The target is a HIT domain-containing protein, a member of the histidine triad family. The site is a patch of loops, helices and strands, and the binder is a 71-residue minibinder.

Target sequence: MKNCTFCKIIRGELPSAKIWENDDFLAILDVNPNTKGMTLFLTKQHFDSYINSLPDGTYNKYFQALKKVTSMLEKGLAVKRVAVAIEGMAINHAHIKLYPLHGLKDKFEEVLAKDRVYFEKYEGFLSTQLGPTKNIGELRKLAEEIKSKTRD

Starting binder sequence: GKDVPTELILMLFALYAQMAKEEIEAKRAKGEPLDVEAVLEKNIRKFREDAGGYEEKTEELRKKLEKEFLQ

Modelled complex:
Amino acid sequence: MKNCTFCKIIRGELPSAKIWENDDFLAILDVNPNTKGMTLFLTKQHFDSYINSLPDGTYNKYFQALKKVTSMLEKGLAVKRVAVAIEGMAINHAHIKLYPLHGLKDKFEEVLAKDRVYFEKYEGFLSTQLGPTKNIGELRKLAEEIKSKTRD
Amino acid sequence: GKDVPTELILMLFALYAQMAKEEIEAKRAKGEPLDVEAVLEKNIRKFREDAGGYEEKTEELRKKLEKEFLQ
């Protein structure tokens, strides 16, 4: 699209630090990274940022390519894992955010943020921090509500 | 009004600042004719357009670029 920043990057009208590319997808380093090697993994075609709106074929190829890009980041940055986030509420062009997890040990060891957080509404960012413990009876009621609405 | 998402504004700010820098450095390295002020104005104008006319951030970009290349 003419005014989409990601489309401009793909057309070469804006600069980027490309790390991986095929016919359908482009991975570039984020220019405002919150960790070294933070990556934007884009569709080359302009699709809505809502991931479930992608055509099924593109959706499948995207997640297959994601495995390649995250593996490349792990090797190139010497990190054990890359976290993956998809929410799409800031830029309306399909993309996946990739966060290299620096400082992880070779063997699994729990890494858990100390502070808790709970969102009544989406605040413009995601977190993997824990929230308050909920009553299991209340959770079971919510689970039935969710299931009943998806069967109707 | 500001109808352009903040993340996009920050990305555009970084990208247009880098485009100005790259053009200036490339022309200096090649000894080509260079009007630094014209390069800055071009990128500042494009930023303003893409950022939805966000005047405060446009002036922040201008000050950053002028400090970097006109001092």

At this site the target offers nonpolar side chains, including Phe6, Ile9, Leu14, Pro15, Val31 and Ile91, alongside polar or charged ones such as Thr5, Lys8, Asp30, Lys97 and Arg140. The binder meets them mainly with its first helix. All structures and outcomes here come from computational prediction rather than measurement, so real binding may differ. Each variant is made by editing the best binder so far, called the template, and is compared with it.

What happens with Pro5Tyr + Met11Tyr, when the binder's loop residue Pro5 rests on target Ala90 and its first-helix Met11 lies against target Thr5, Phe6 and Ile91? The variant ranks lower than the starting design and has no reliable placement on the target. The aromatic rings may be too bulky, though neither edit can be singled out.

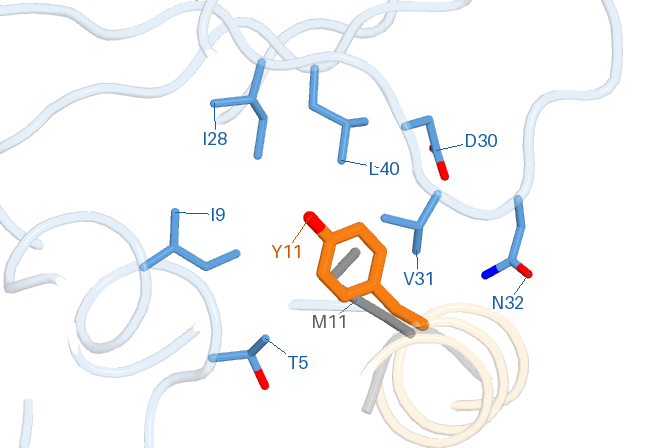
Met11Tyr is shown with the old side chain in gray, the new one in orange and target residues, including Thr5, Ile9 and Val31, in blue. Here and below, any dashes link polar atoms that lie close in one sampled model; the text counts only contacts that most of the models share.

How does Tyr16Phe + Met19Arg fare, given that both first-helix residues touch target Leu14 and Met19 also touches target Pro15? It is predicted to bind more tightly and becomes the template. Both positions keep their contacts, and Arg19 adds a hydrogen bond to the backbone of target Glu13, while binder Met11 loses touch with target Thr5. The new bond may explain the gain, but the phenylalanine could also contribute.

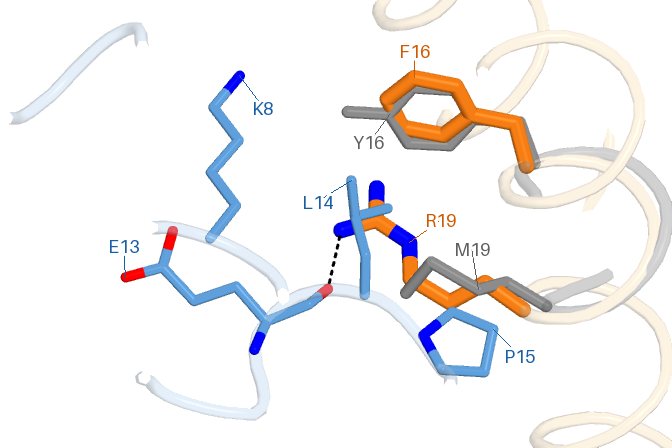
Tyr16Phe + Met19Arg appears beside target Lys8, Glu13, Leu14 and Pro15.

What does Pro5Tyr do alone, replacing the loop proline that meets target Ala90? The variant is expected to be a much weaker binder, and its position on the target is uncertain. Proline's compact, rigid ring may shape the approach to the first helix in a way tyrosine cannot.

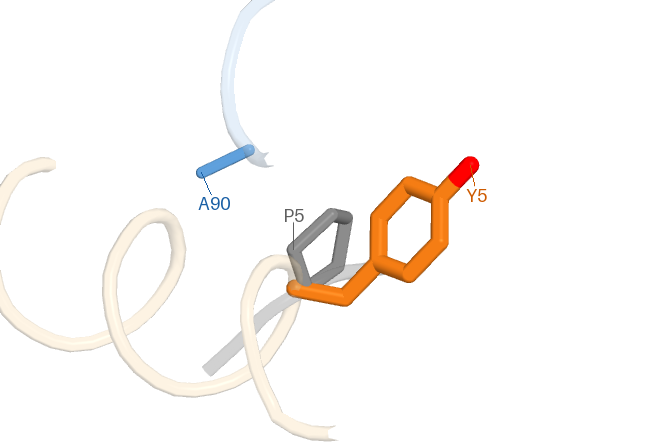
Pro5Tyr is overlaid on the template's pose near target Ala90.

Binder Glu7, in the first helix, touches target Ala90 and forms a salt bridge with target Lys97, but also sits near the like-charged target Asp30. What follows from Glu7Trp? A large predicted loss follows, with no dependable bound arrangement. Giving up the salt bridge probably costs more than any relief from repulsion returns.

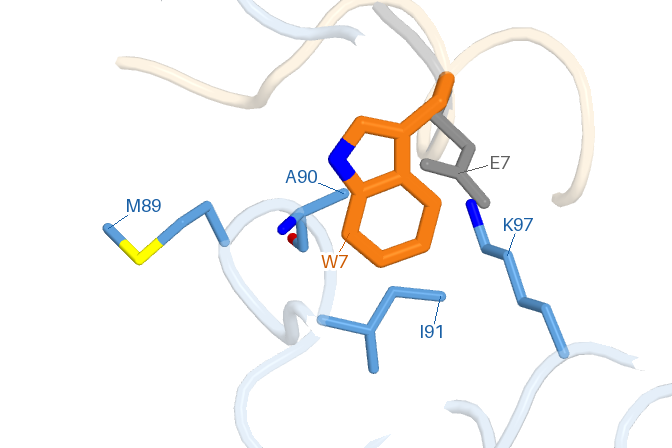
Glu7Trp is overlaid on the template's pose near target Met89, Ala90, Ile91 and Lys97.

What about Glu7Val + Leu15Thr, which replaces the same glutamate and a first-helix leucine nestled against target Ile9, Leu14 and Pro15? This variant ranks far lower and cannot be placed with confidence. It removes both a charge partner and nonpolar bulk, and both new residues branch close to the backbone, which helices tolerate poorly. Any of these could matter.

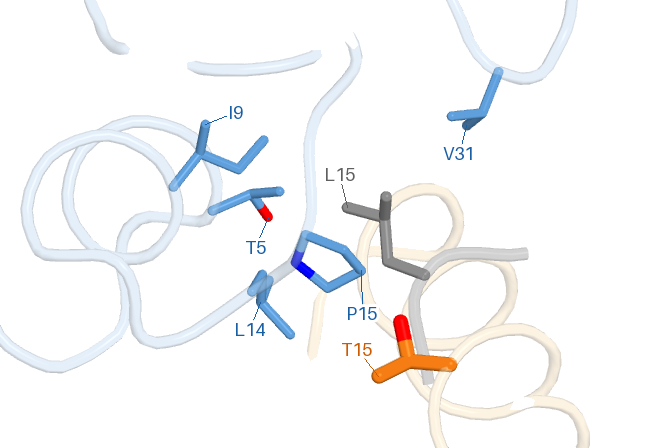
Leu15Thr is shown with target Thr5, Ile9, Leu14, Pro15 and Val31.

Binder Leu8, in the first helix, leans on target Thr5 and Ile91. How does the design respond to Leu8Asp? It is expected to be a much stronger binder, and the edit joins Tyr16Phe + Met19Arg in the template. Asp8 hydrogen-bonds to target Thr5 while still touching Ile91. Binder Met11 regains its contact with target Thr5, and binder Arg19 loses its contact with target Leu14. A short hydrogen-bond acceptor seems to suit the polar threonine better than leucine does.

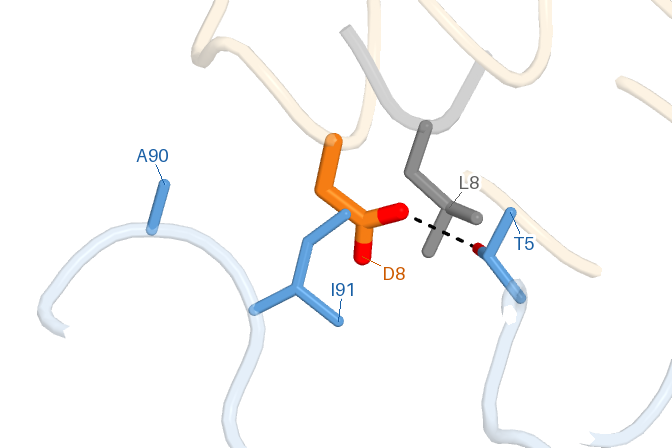
Leu8Asp is shown with target Thr5, Ala90 and Ile91.

What comes of Gln18Glu + Leu40Ile, where first-helix Gln18 touches target Pro15 and Ile136, and the binder's second-helix Leu40 has no lasting target contact? The ranking is about the same, so the template stays. Glu18 only grazes target Pro15, and Ile40 also lacks a steady partner. The contacts do not explain why the reduced packing has no apparent cost.

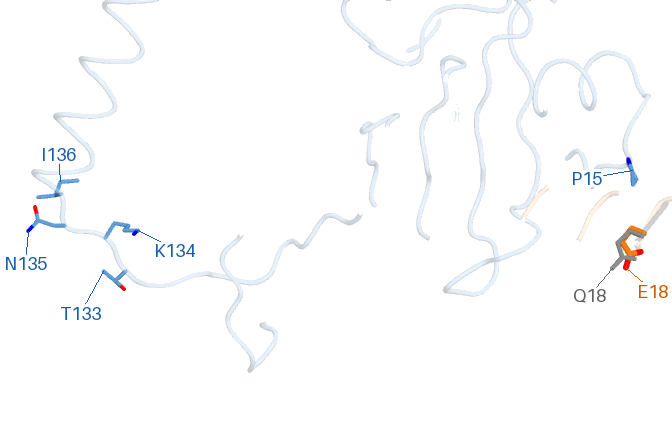
Gln18Glu appears near target Pro15, Thr133, Lys134, Asn135 and Ile136.

And Gln18Glu + Arg48Tyr, which pairs that glutamine edit with a change to a second-helix arginine that makes no regular target contact? The variant is predicted to bind far more weakly, with no trustworthy placement. Since Glu18 is tolerated in the previous pairing, suspicion falls on Arg48Tyr, perhaps acting through the binder's own fold, although it is not tested alone.

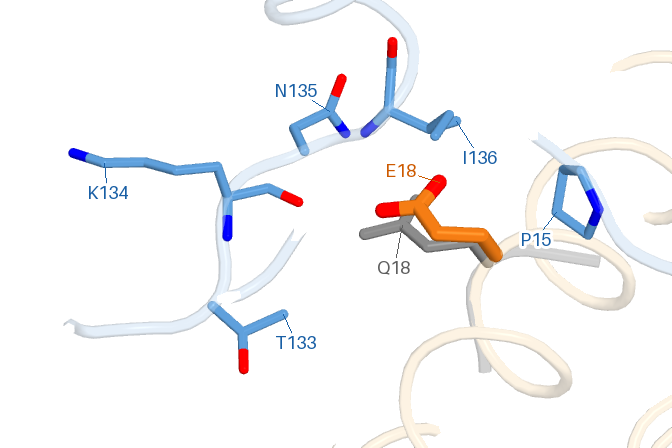
Gln18Glu is overlaid on the template's pose near target Pro15, Asn135 and Ile136.

What does Met11Thr do to the spot where binder methionine reaches target Thr5, Phe6 and Ile91? The variant is predicted to bind worse. Thr11 merely brushes target Thr5, Val31 and Asn32, and is probably too short to fill the nonpolar space that methionine occupies.

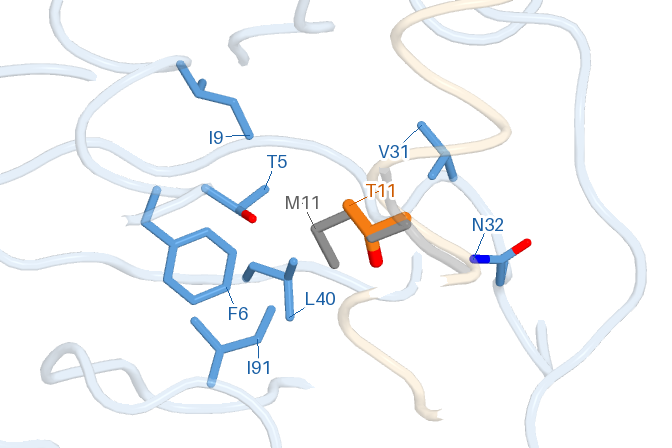
Met11Thr is shown among target residues including Thr5, Phe6, Val31, Asn32 and Ile91.

How does Leu12Pro fare, replacing a first-helix leucine that rests against target Thr5? It ranks far lower, and no bound position emerges clearly. Proline lacks the backbone hydrogen that helical bonding needs, so it likely distorts the helix carrying most of the interface.

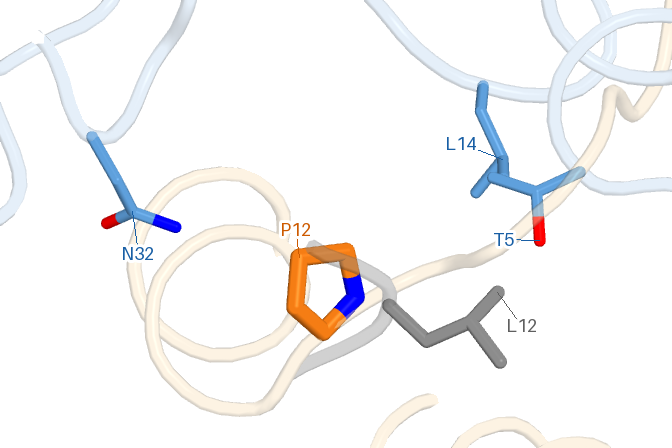
Leu12Pro is overlaid on the template's pose near target Thr5, Leu14 and Asn32.

Binder Met11 sits against target Thr5, Phe6 and Ile91, while binder Asp50, in the second helix, forms a salt bridge with target Lys8. What is the effect of Met11Arg + Asp50Ser? The predicted loss is large. Arg11 forms a salt bridge with target Asp30 and touches Val31 but leaves methionine's partners behind, and Ser50 holds target Lys8 by a hydrogen bond instead. The new charge pair apparently cannot make up for the lost packing, the lost bridge, or both.

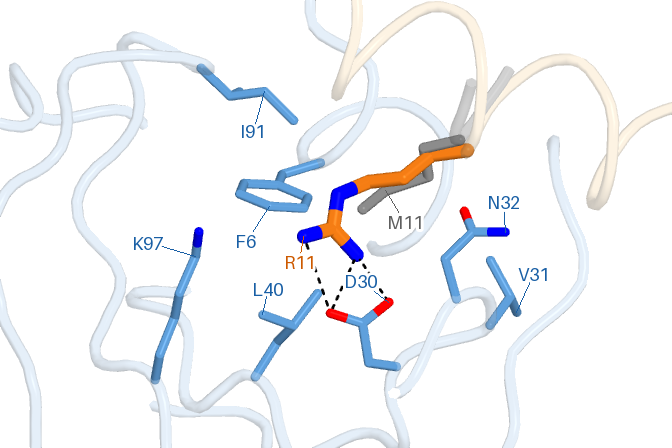
Met11Arg is shown among target residues including Phe6, Asp30, Val31 and Ile91.

What if Gln18Tyr + Asp50Glu enlarges both the glutamine beside target Pro15 and Ile136 and the aspartate paired with target Lys8? The variant is expected to be a much weaker binder, and its placement is unreliable. The ring may crowd its neighbors, or the longer acid may fit the lysine poorly; the two effects cannot be separated.

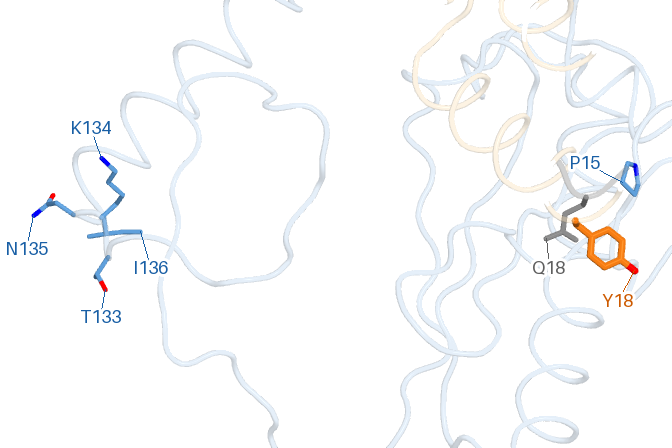
Gln18Tyr appears near target Pro15, Thr133, Lys134, Asn135 and Ile136.

Where does Leu40Ile rank by itself, at a second-helix binder position with no steady target partner? It is roughly level with the template and is not carried forward. Isoleucine finds no lasting contact either, as might be expected of a conservative swap outside the interface.

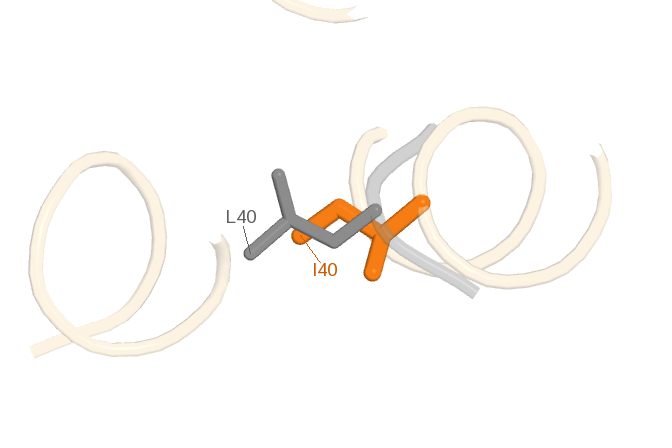
The binder's Leu40Ile is shown with no target residue close enough to draw.

What about Lys21Leu, at a first-helix lysine that only skims target Asn135? The variant is predicted to bind far worse and has no well-defined position on the target. So faint a contact does not explain the result, though the lysine's charge may matter within the binder.

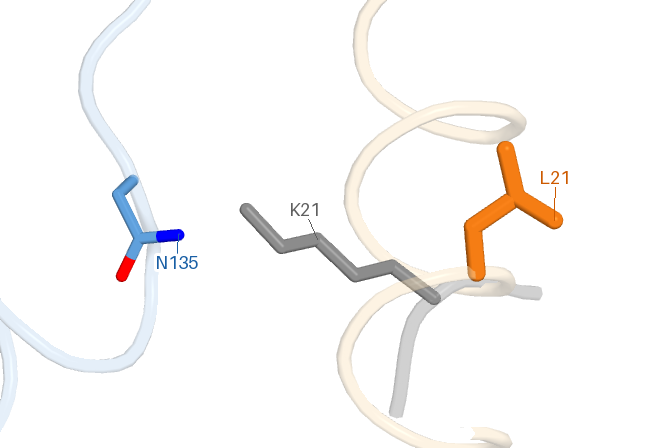
Lys21Leu is overlaid on the template's pose near target Asn135.

In the current template, binder Glu7 touches target Ala90 and Leu130, bridges to target Lys97 and remains near target Asp30. How does Glu7Ile compare? It ranks far lower. Ile7 keeps only the contact with target Ala90, which supports the idea that the salt bridge is worth more here than nonpolar bulk.

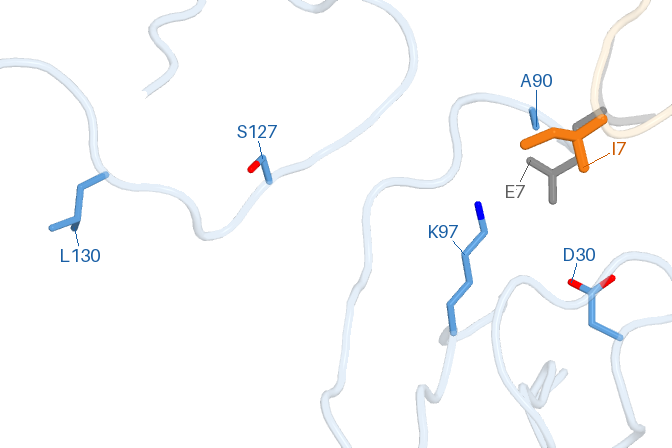
Glu7Ile is shown with target Asp30, Ala90, Lys97, Ser127 and Leu130.

What happens when Gln18Arg puts a positive charge where binder glutamine meets target Pro15 and Ile136? The variant is predicted to bind much more weakly, with no convincing bound arrangement. Arginine may be too long, or may be repelled by nearby target Lys134. A size limit would also fit the glutamate and tyrosine variants, provided Arg48Tyr accounts for the loss in its pairing.

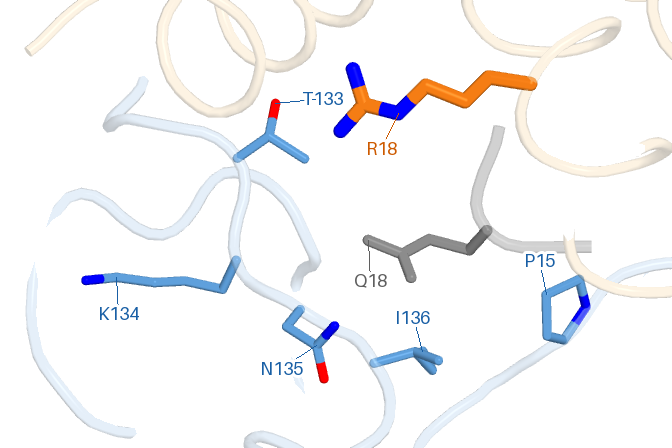
Gln18Arg is overlaid on the template's pose near target Pro15, Lys134 and Ile136.

Binder Asp8 hydrogen-bonds to target Thr5 and touches Ile91, while binder Glu22, in the first helix, forms a salt bridge with target Arg140. What does Asp8Leu + Glu22Trp bring? It brings a large predicted loss. Leu8 lies against target Thr5 and Ile91, Trp22 rests on target Pro15, and binder Leu10 gains a backbone hydrogen bond to target Asn32, but both acids' polar links are gone. Reversing Leu8Asp probably accounts for some of the loss, leaving the share of Glu22Trp unknown.

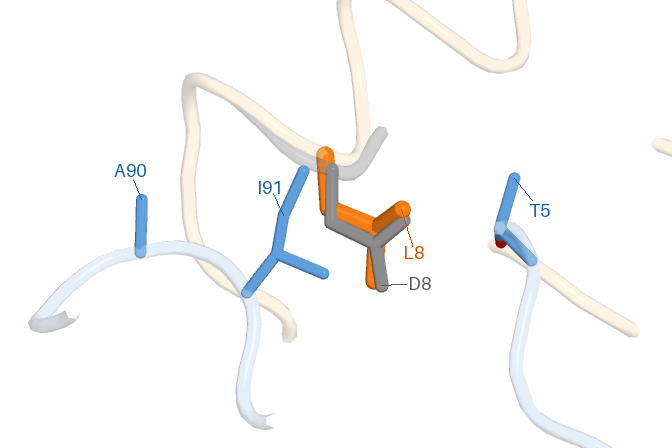
Asp8Leu is shown with target Thr5, Ala90 and Ile91.

The best design overall carries Leu8Asp + Tyr16Phe + Met19Arg. It ranks far higher than the starting design, and its interface is predicted with confidence.

Final binder sequence: GKDVPTEDILMLFALFAQRAKEEIEAKRAKGEPLDVEAVLEKNIRKFREDAGGYEEKTEELRKKLEKEFLQ

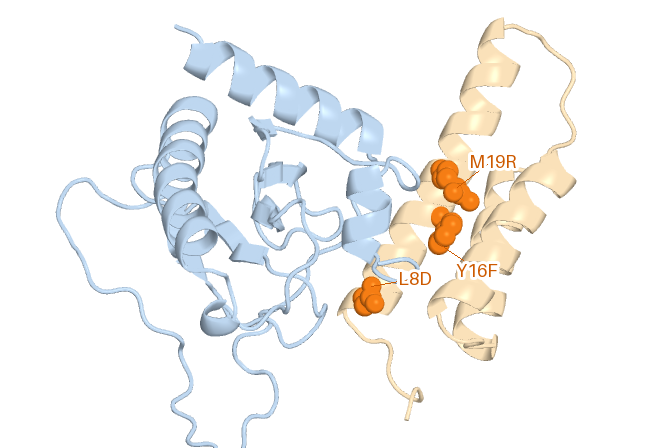
The whole final complex is shown with the target in pale blue, the binder in pale orange and the side chains from Leu8Asp + Tyr16Phe + Met19Arg as orange spheres.

Against this target, the predictions favor an unbroken first helix with a nonpolar center. Binder position 11 suits a long, flexible, uncharged side chain such as methionine, reaching target Thr5, Phe6 and Ile91. Binder Leu12, Ala14, Leu15 and Phe16 extend that face across target Thr5, Ile9, Leu14, Pro15 and Val31.

Around the center, they favor matched polar partners. The clearest cases are a short acceptor at binder position 8 for target Thr5 and an acid at position 7 for target Lys97. Less directly supported are binder Arg19 for the backbone of target Glu13, binder Glu22 for target Arg140, and binder Asp50 for target Lys8. Binder position 18 appears to suit a side chain of glutamine's size. In the binder, the predictions argue against proline within the first helix, nonpolar replacements for Glu7 or Asp8, a short polar residue at 11, arginine at 18, tyrosine for Pro5 and leucine for Lys21.